The most distinctive feature of this binding site is a tyrosine, held in a β-strand with lysines close by, so that an aromatic ring sits within a positively charged surface. It belongs to the small ribosomal subunit protein uS9c from Euglena, the target of a 65-residue binder. Structures and binding changes alike were computed by a prediction model, never measured in the lab.

Target sequence: MKLNSIEVIGKRKSSIAKIILFLPKDGGGEILINGEKAFNYLQNNLRTLKVVCSPFELLNINNYKVHAYVKGGGLSGQADAIKLAISKSLSVFIEKEDKKKLKVNGFLTRNSLCKERRKYGLKKARKAPQFSKR

Starting binder sequence: GIDAYFEKFKRRLRAIPGISDPNYNADVSLFAEIIAEFRREGGDEEEFLREFKRQAESVLSFLRQ

The tyrosine is Tyr69 of the target. Around it, the target's strands present greasy residues (Ile16, Ile20, Phe22, Val70) interspersed with Lys18, Lys65, His67 and Lys71, while its loops add Ser5, Lys25 and Gly35. The binder met this surface with two helices. On the first, Asp27 hydrogen-bonded to Tyr69, Leu30 lay against Ile20, Phe22 and His67, and Glu33 formed a salt bridge with Lys65. On the second, Gln55 hydrogen-bonded to Ser5, Ser58 to Glu7 and Lys18, and Phe62 covered Ile16, Lys18, Tyr69 and Lys71.

The first variant carried the substitution asparagine 23 to glutamine, near the start of the binder's first interface helix. With it in place, the parent sequence was predicted to be outperformed as a binder of the target. Asn23 had touched the target's Asn34 and hydrogen-bonded to the backbone of Gly35. Gln23 lost that bond but made contact with both residues, perhaps because its longer side chain reached further across the loop. Glutamine 23 was carried forward.

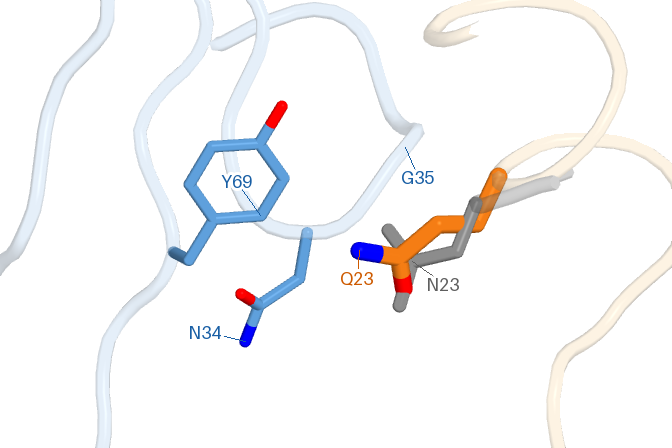
Asparagine 23 to glutamine, with the old side chain in gray, the new one in orange and the target's Asn34, Gly35 and Tyr69 in blue. In every panel, a dashed line is a polar contact in that particular model; only those that persist from model to model count as bonds in the text.

Next came leucine 30 to tyrosine, in the middle of the same helix. For the binder carrying it, the association with the target was predicted to be strongly disfavored relative to the parent sequence. Tyr30 still touched the target's Ile20, Phe22 and His67, so its own contacts did not explain the drop. Nearby, the binder's Glu37 lost its contact with Phe22 and its hydrogen bond to the backbone of Lys25. One plausible reason is that tyrosine's polar hydroxyl was poorly suited to a greasy patch. Leucine stayed.

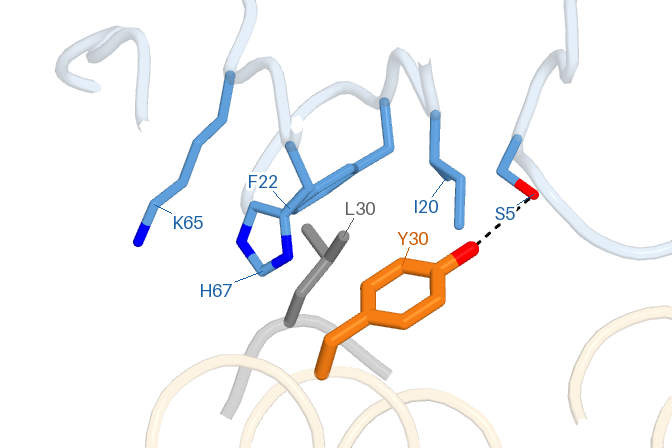
Leucine 30 to tyrosine, beside the target's Ser5, Ile20, Phe22, Lys65 and His67.

The third variant, isoleucine 34 to tyrosine, lay one helical turn further along. Applied to the parent sequence, it was predicted to disfavor binding. Ile34 had rested against the target's Ser5 and Phe22; Tyr34 kept both, added Leu3 and hydrogen-bonded to Ser5. The losses fell on its neighbors: the binder's Leu30 and Phe31 both came away from Ile20, and Asp27 lost a hydrogen bond to His67. The larger ring may have gained its own contacts at the expense of theirs. Isoleucine was retained.

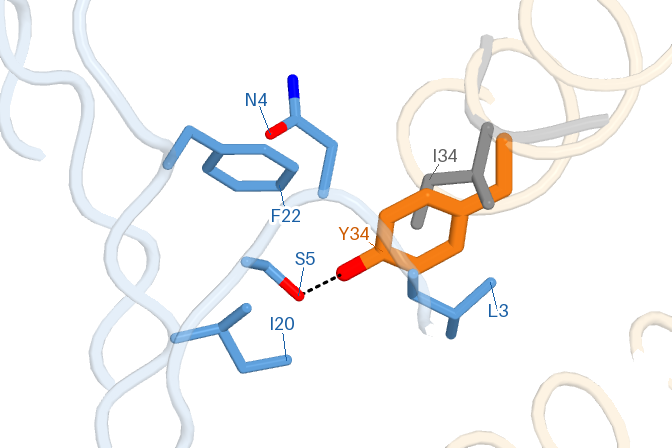
Isoleucine 34 to tyrosine, with the old binder laid onto the new pose, near the target's Leu3, Asn4, Ser5, Ile20 and Phe22.

Three substitutions then arrived together: glutamate 33 to aspartate, glutamate 37 to lysine and phenylalanine 62 to methionine. With all three made, the parent sequence was predicted to remain much the better binder of the target. Asp33 kept the salt bridge with the target's Lys65. Lys37 lost the hydrogen bond that Glu37 had made to the backbone of Lys25, and Met62 gave up Lys18 while gaining Val70. A positive charge brought near Lys25 may have hurt, but the trio cannot be separated. None was kept.

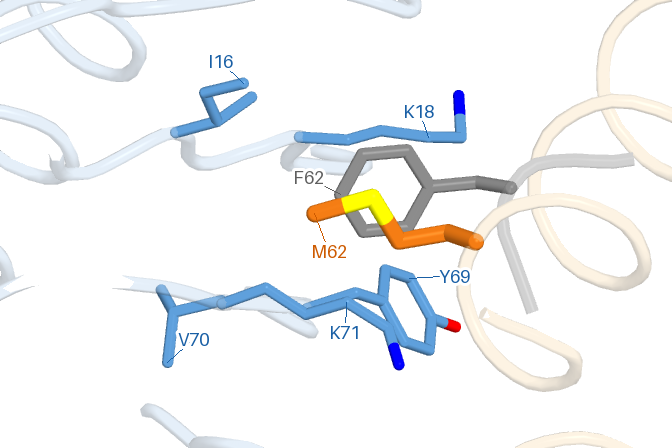
Phenylalanine 62 to methionine, one of three substitutions in this variant, near the target's Ile16, Lys18, Tyr69, Val70 and Lys71.

Position 30 was revisited with leucine 30 to phenylalanine. For this variant, the predicted association with the target was on par with the parent sequence. Phe30 kept Leu30's contacts with the target's Ile20, Phe22 and His67 and added Lys65, while the binder's Glu37 lost its bond to the backbone of Lys25. Unlike tyrosine, phenylalanine has no hydroxyl to bury, which may be why it was tolerated here. The parent sequence nonetheless kept its leucine.

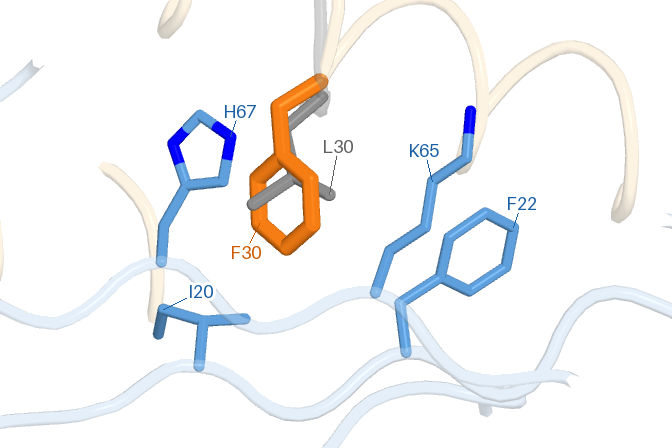
Leucine 30 to phenylalanine, facing the target's Ile20, Phe22, Lys65 and His67.

On the second interface helix, serine 58 was changed to glutamine. Applied to the parent sequence, this was predicted to be binding-neutral. Ser58 had hydrogen-bonded to the target's Glu7 and Lys18; Gln58 kept Lys18 but exchanged Glu7 for Ser5. One polar partner replaced another, which probably left the balance about even. Serine stayed in place.

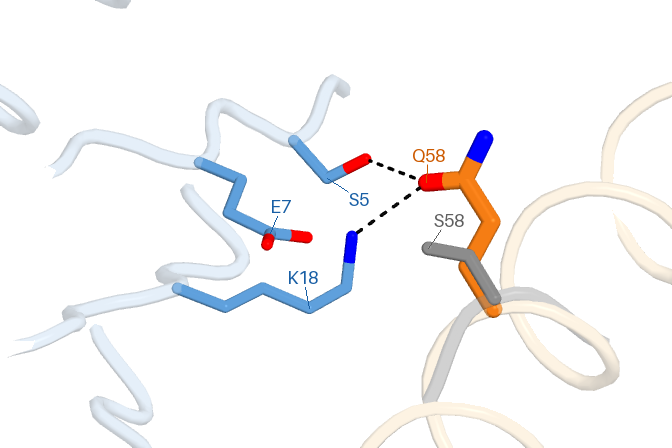
Serine 58 to glutamine, near the target's Ser5, Glu7 and Lys18.

The following variant combined leucine 30 to lysine, glycine 43 to glutamate and phenylalanine 62 to tyrosine. With these changes, the parent sequence was predicted to remain the better binder by a wide margin. Leu30 and Phe62 had both covered greasy parts of the target, whereas Gly43, in the loop between the helices, had made no steady contact. The model could not place this variant reliably, so there were no new contacts to compare. Lysine's charge was probably a poor match for the patch around Ile20 and Phe22, though the share of each substitution remained unknown. All three were dropped.

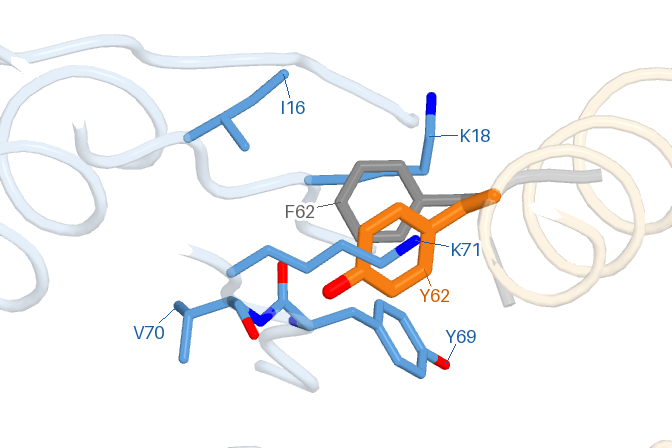
Phenylalanine 62 to tyrosine, one of three substitutions, with the variant laid onto the earlier design's pose near the target's Ile16, Lys18, Tyr69, Val70 and Lys71.

Another triple variant carried aspartate 27 to leucine, phenylalanine 38 to arginine and glutamate 41 to arginine. Its association with the target was predicted to be strongly disfavored relative to the parent sequence. Asp27 had hydrogen-bonded to the target's His67 and Tyr69; Leu27 still lay against Tyr69 but could form neither bond. Arg38 found no steady contact, as Phe38 had found none, and Arg41 hydrogen-bonded to Asn4. The lost polar bonds at position 27 offer a likely reason, although the two added arginines may have contributed. The parent sequence was unchanged.

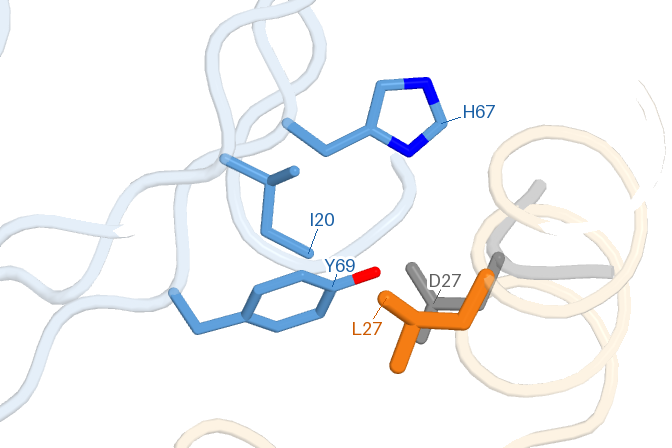
Aspartate 27 to leucine, one of three substitutions, near the target's Ile20, His67 and Tyr69.

Glutamine 55 to methionine tested the middle of the second helix. Applied to the parent sequence, it was predicted to disfavor binding. Gln55 had hydrogen-bonded to both the side chain and the backbone of the target's Ser5. Met55 kept touching Ser5 and Ile6 and gained Glu7 and Ile20, but it could not replace those bonds. Extra greasy contact apparently did not repay the polar loss. Glutamine was kept.

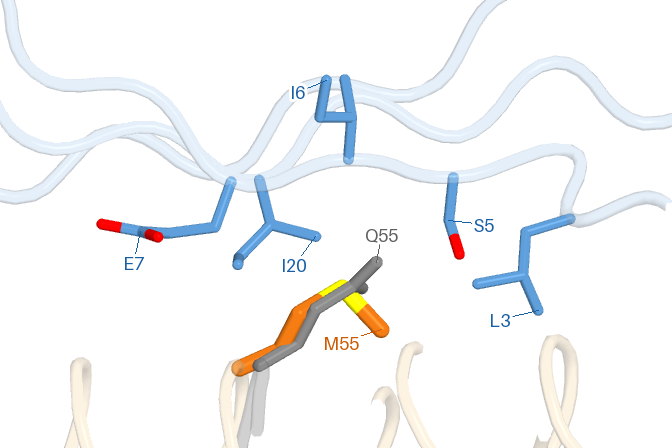
Glutamine 55 to methionine, near the target's Leu3, Ser5, Ile6, Glu7 and Ile20.

At the start of the first interface helix, proline 22 was replaced with alanine. With that done, the parent sequence was predicted to be matched as a binder of the target. Both side chains only grazed the target's Gly35, so there was little contact to lose. The binder's Glu37 again lost its bond to the backbone of Lys25, without visible cost. Proline stayed for the time being.

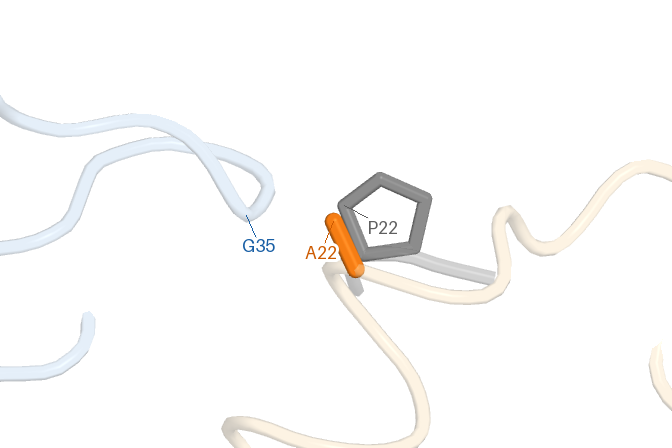
Proline 22 to alanine, beside the target's Gly35.

The same proline 22 to alanine then returned alongside leucine 30 to phenylalanine and a new substitution, phenylalanine 62 to tryptophan. This variant's association with the target was predicted to be favored over the parent sequence. Trp62 kept the contacts with the target's Ile16, Lys18, Tyr69 and Lys71 and added Val70, though the backbone hydrogen bond to Lys71 was lost. Phe30 now reached Lys65 and Val66 as well. The first two substitutions had each been neutral alone, so tryptophan's larger aromatic surface is a reasonable explanation, but the combination might also have mattered. All three were carried forward.

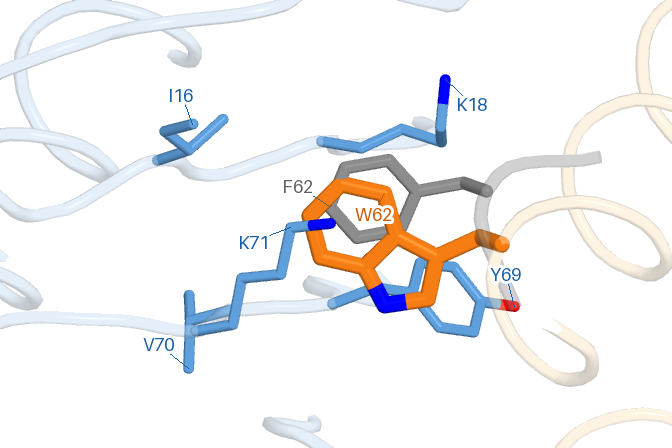
Phenylalanine 62 to tryptophan, one of three substitutions, near the target's Ile16, Lys18, Tyr69, Val70 and Lys71.

From this new parent sequence, a variant was built with aspartate 27 to tyrosine, phenylalanine 48 to aspartate and arginine 54 to threonine. Applied together, they were predicted to disfavor binding strongly. In the parent, Asp27 hydrogen-bonded to the target's His67 and Tyr69, Phe48 lay against Leu3, and Arg54 formed a salt bridge with Glu7. No trustworthy placement emerged for the variant, so its contacts could not be read. Threonine carries no charge to pair with Glu7, but that was only one of three possible causes. None was adopted.

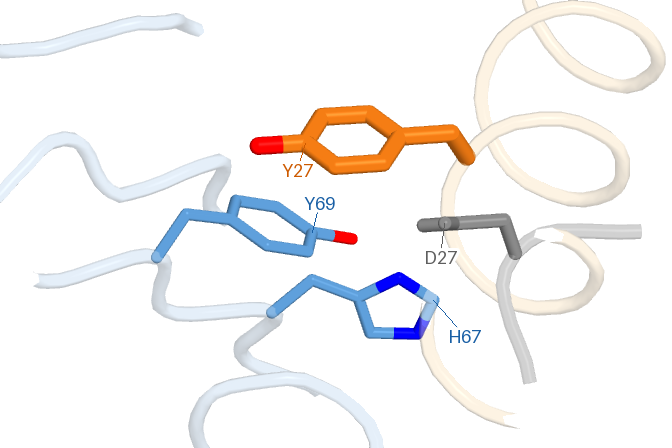
Aspartate 27 to tyrosine, one of three substitutions, near the target's His67 and Tyr69.

Glutamate 37 to serine followed. With it in place, the parent sequence was predicted to be matched, not beaten. Glu37 had touched the target's Pro24 and hydrogen-bonded to the backbone of Lys25; the shorter Ser37 only skimmed Asn4 and Phe22. Those glutamate contacts therefore seemed to contribute little. Glutamate remained.

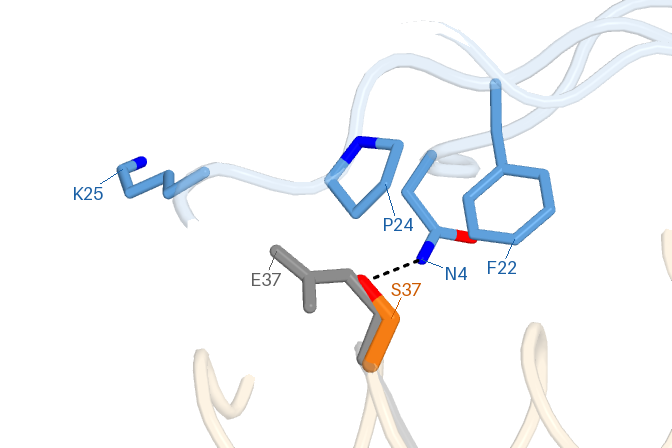
Glutamate 37 to serine, near the target's Asn4, Phe22, Pro24 and Lys25.

Tryptophan 62 to tyrosine examined the far end of the second helix by itself. For this variant, the association with the target was predicted to be strongly disfavored relative to the parent sequence. Tyr62 gained a hydrogen bond to the backbone of the target's Tyr69, and its own backbone bonded to Lys71, but it lost contact with Ile16 and Val70. The smaller ring probably covered too little of the greasy surface. Tryptophan was retained.

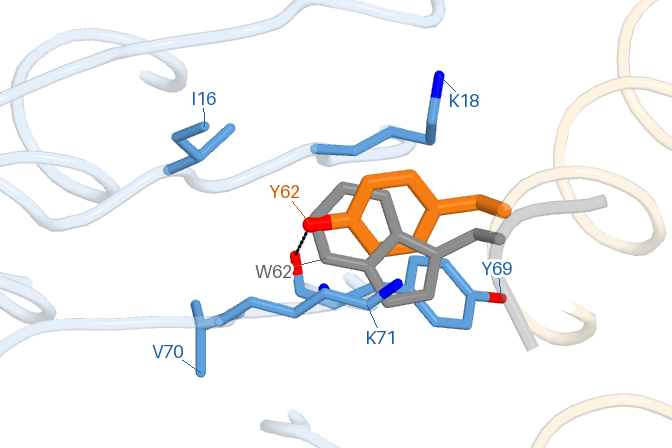
Tryptophan 62 to tyrosine, near the target's Ile16, Lys18, Tyr69, Val70 and Lys71.

The next variant joined alanine 26 to leucine, phenylalanine 48 to tyrosine and arginine 54 to lysine. Applied to the parent sequence, the set was predicted to disfavor binding strongly. Leu26 still touched the target's Gly35, as Ala26 had. Tyr48 lost Leu3, and Lys54, though still positively charged, no longer made Arg54's salt bridge with Glu7. That missing charge pairing may explain part of the drop; the rest could not be assigned. The parent sequence stood.

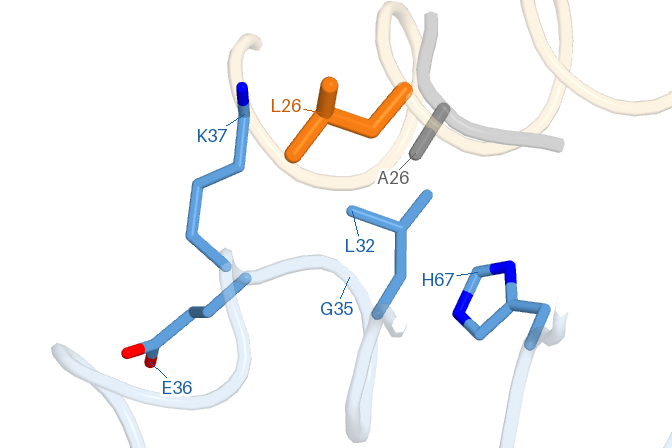
Alanine 26 to leucine, one of three substitutions, near the target's Leu32, Gly35, Glu36, Lys37 and His67.

Glutamate 33 to alanine removed a charged side chain from the first helix. With that change, the parent sequence was predicted to be outperformed as a binder of the target. Glu33 had formed a salt bridge with the target's Lys65 and lain against Phe22; Ala33 made only slight contact with either. The contacts alone do not explain a gain. Possibly the salt bridge had not repaid the cost of holding a charge beside Phe22. Alanine 33 was carried forward.

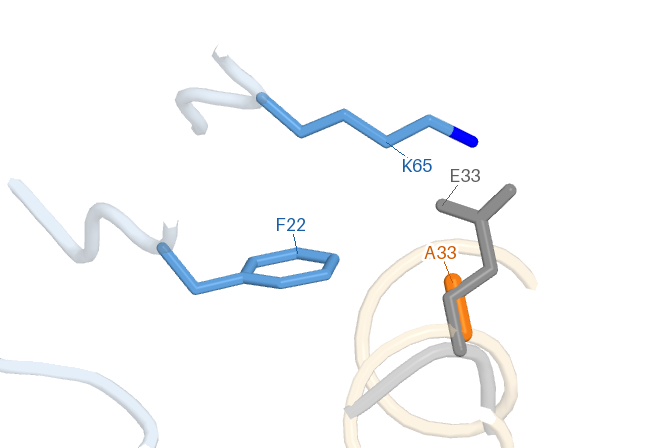
Glutamate 33 to alanine, near the target's Phe22 and Lys65.

Three more substitutions were combined: phenylalanine 30 to methionine, arginine 54 to glutamate and glutamine 55 to glutamate. The association of this variant with the target was predicted to be strongly disfavored relative to the parent sequence. Met30 lost the target's Lys65 and Val66, Glu54 lost the salt bridge with Glu7, and Glu55 kept only one of Gln55's hydrogen bonds to Ser5. Negative charge placed near Glu7 probably did not help, but the whole binder also shifted, which blurs any assignment. All three were discarded.

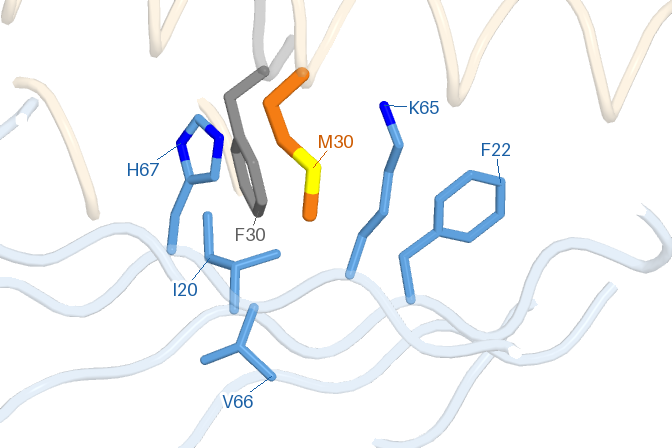
Phenylalanine 30 to methionine, one of three substitutions, near the target's Ile20, Phe22, Lys65, Val66 and His67.

Alanine 33 to leucine then tested a larger greasy side chain at that position. Applied to the parent sequence, it was predicted to disfavor binding strongly. Leu33 made fuller contact with the target's Phe22 than Ala33 had, while the binder's Phe48 moved from Asn4 to Leu3. Added contact did not help, perhaps because the bulk was hard to fit. Alanine stayed.

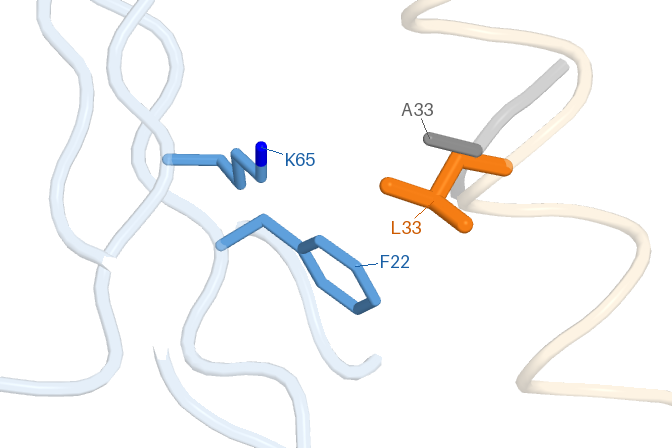
Alanine 33 to leucine, near the target's Phe22 and Lys65.

Glutamate 41 to asparagine, near the end of the first helix, came last. With it made, the parent sequence was predicted to be matched as a binder of the target. Both side chains only brushed the target's Asn4 and Lys25, so losing the charge appeared to matter little. Glutamate was kept.

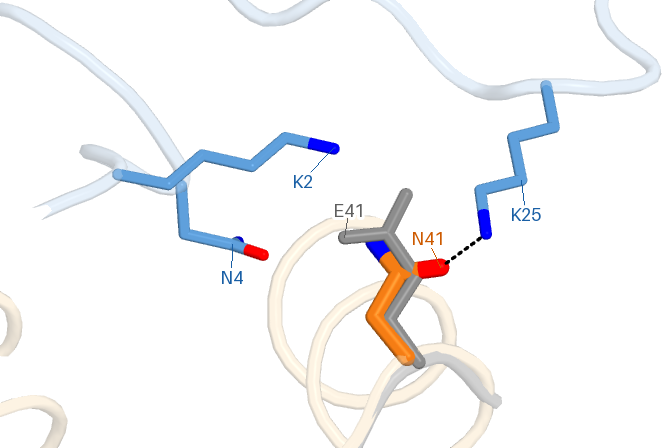
Glutamate 41 to asparagine, near the target's Lys2, Asn4 and Lys25.

The overall best was therefore the parent sequence that had gained alanine 33. It differed from the starting binder by proline 22 to alanine, asparagine 23 to glutamine, leucine 30 to phenylalanine, glutamate 33 to alanine and phenylalanine 62 to tryptophan, and was predicted to bind far better.

Best binder sequence: GIDAYFEKFKRRLRAIPGISDAQYNADVSFFAAIIAEFRREGGDEEEFLREFKRQAESVLSWLRQ

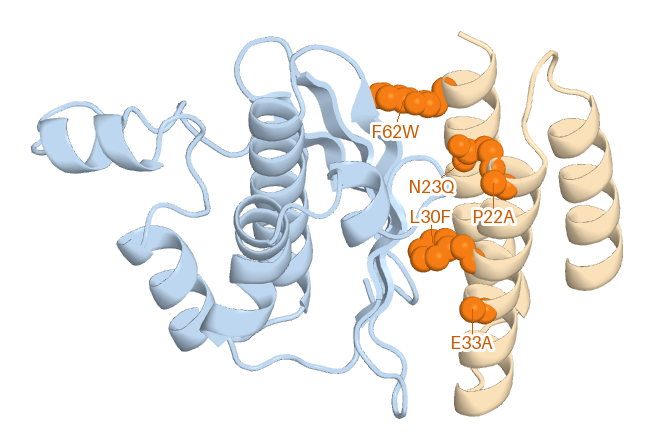
The whole complex, with the target in pale blue, the binder in pale orange and the side chains that differ from the start as orange spheres.

Taken together, the predictions favored a binder that covered the strand surface around the target's Tyr69 with a broad aromatic side chain. Position 62 carried much of that role: tryptophan suited it, and tyrosine in its place was costly. Position 30 called for a greasy side chain without a polar group, with leucine and phenylalanine about equal when compared directly. Position 34 favored isoleucine over the larger tyrosine, and position 33 favored small alanine over both glutamate and leucine.

Polar partners mattered at particular points. Glutamine 55 was worth keeping for its hydrogen bonds to the target's Ser5. Aspartate 27, bonded to His67 and Tyr69, and arginine 54, paired with Glu7, also appeared worth keeping, but they were changed only in combination, so that advice is less certain. Glutamine was preferred to asparagine at position 23, whereas positions 22, 37, 41 and 58 each tolerated a single substitution with little predicted effect. The predictions advised against bulk at position 33, a hydroxyl at position 30 and the loss of Gln55's hydrogen bonds. Extra positive charge facing the target's lysines also looked unwise, though it was seen only in variants with several changes. More contact was not always better: several variants gained contacts and were still predicted to bind less well.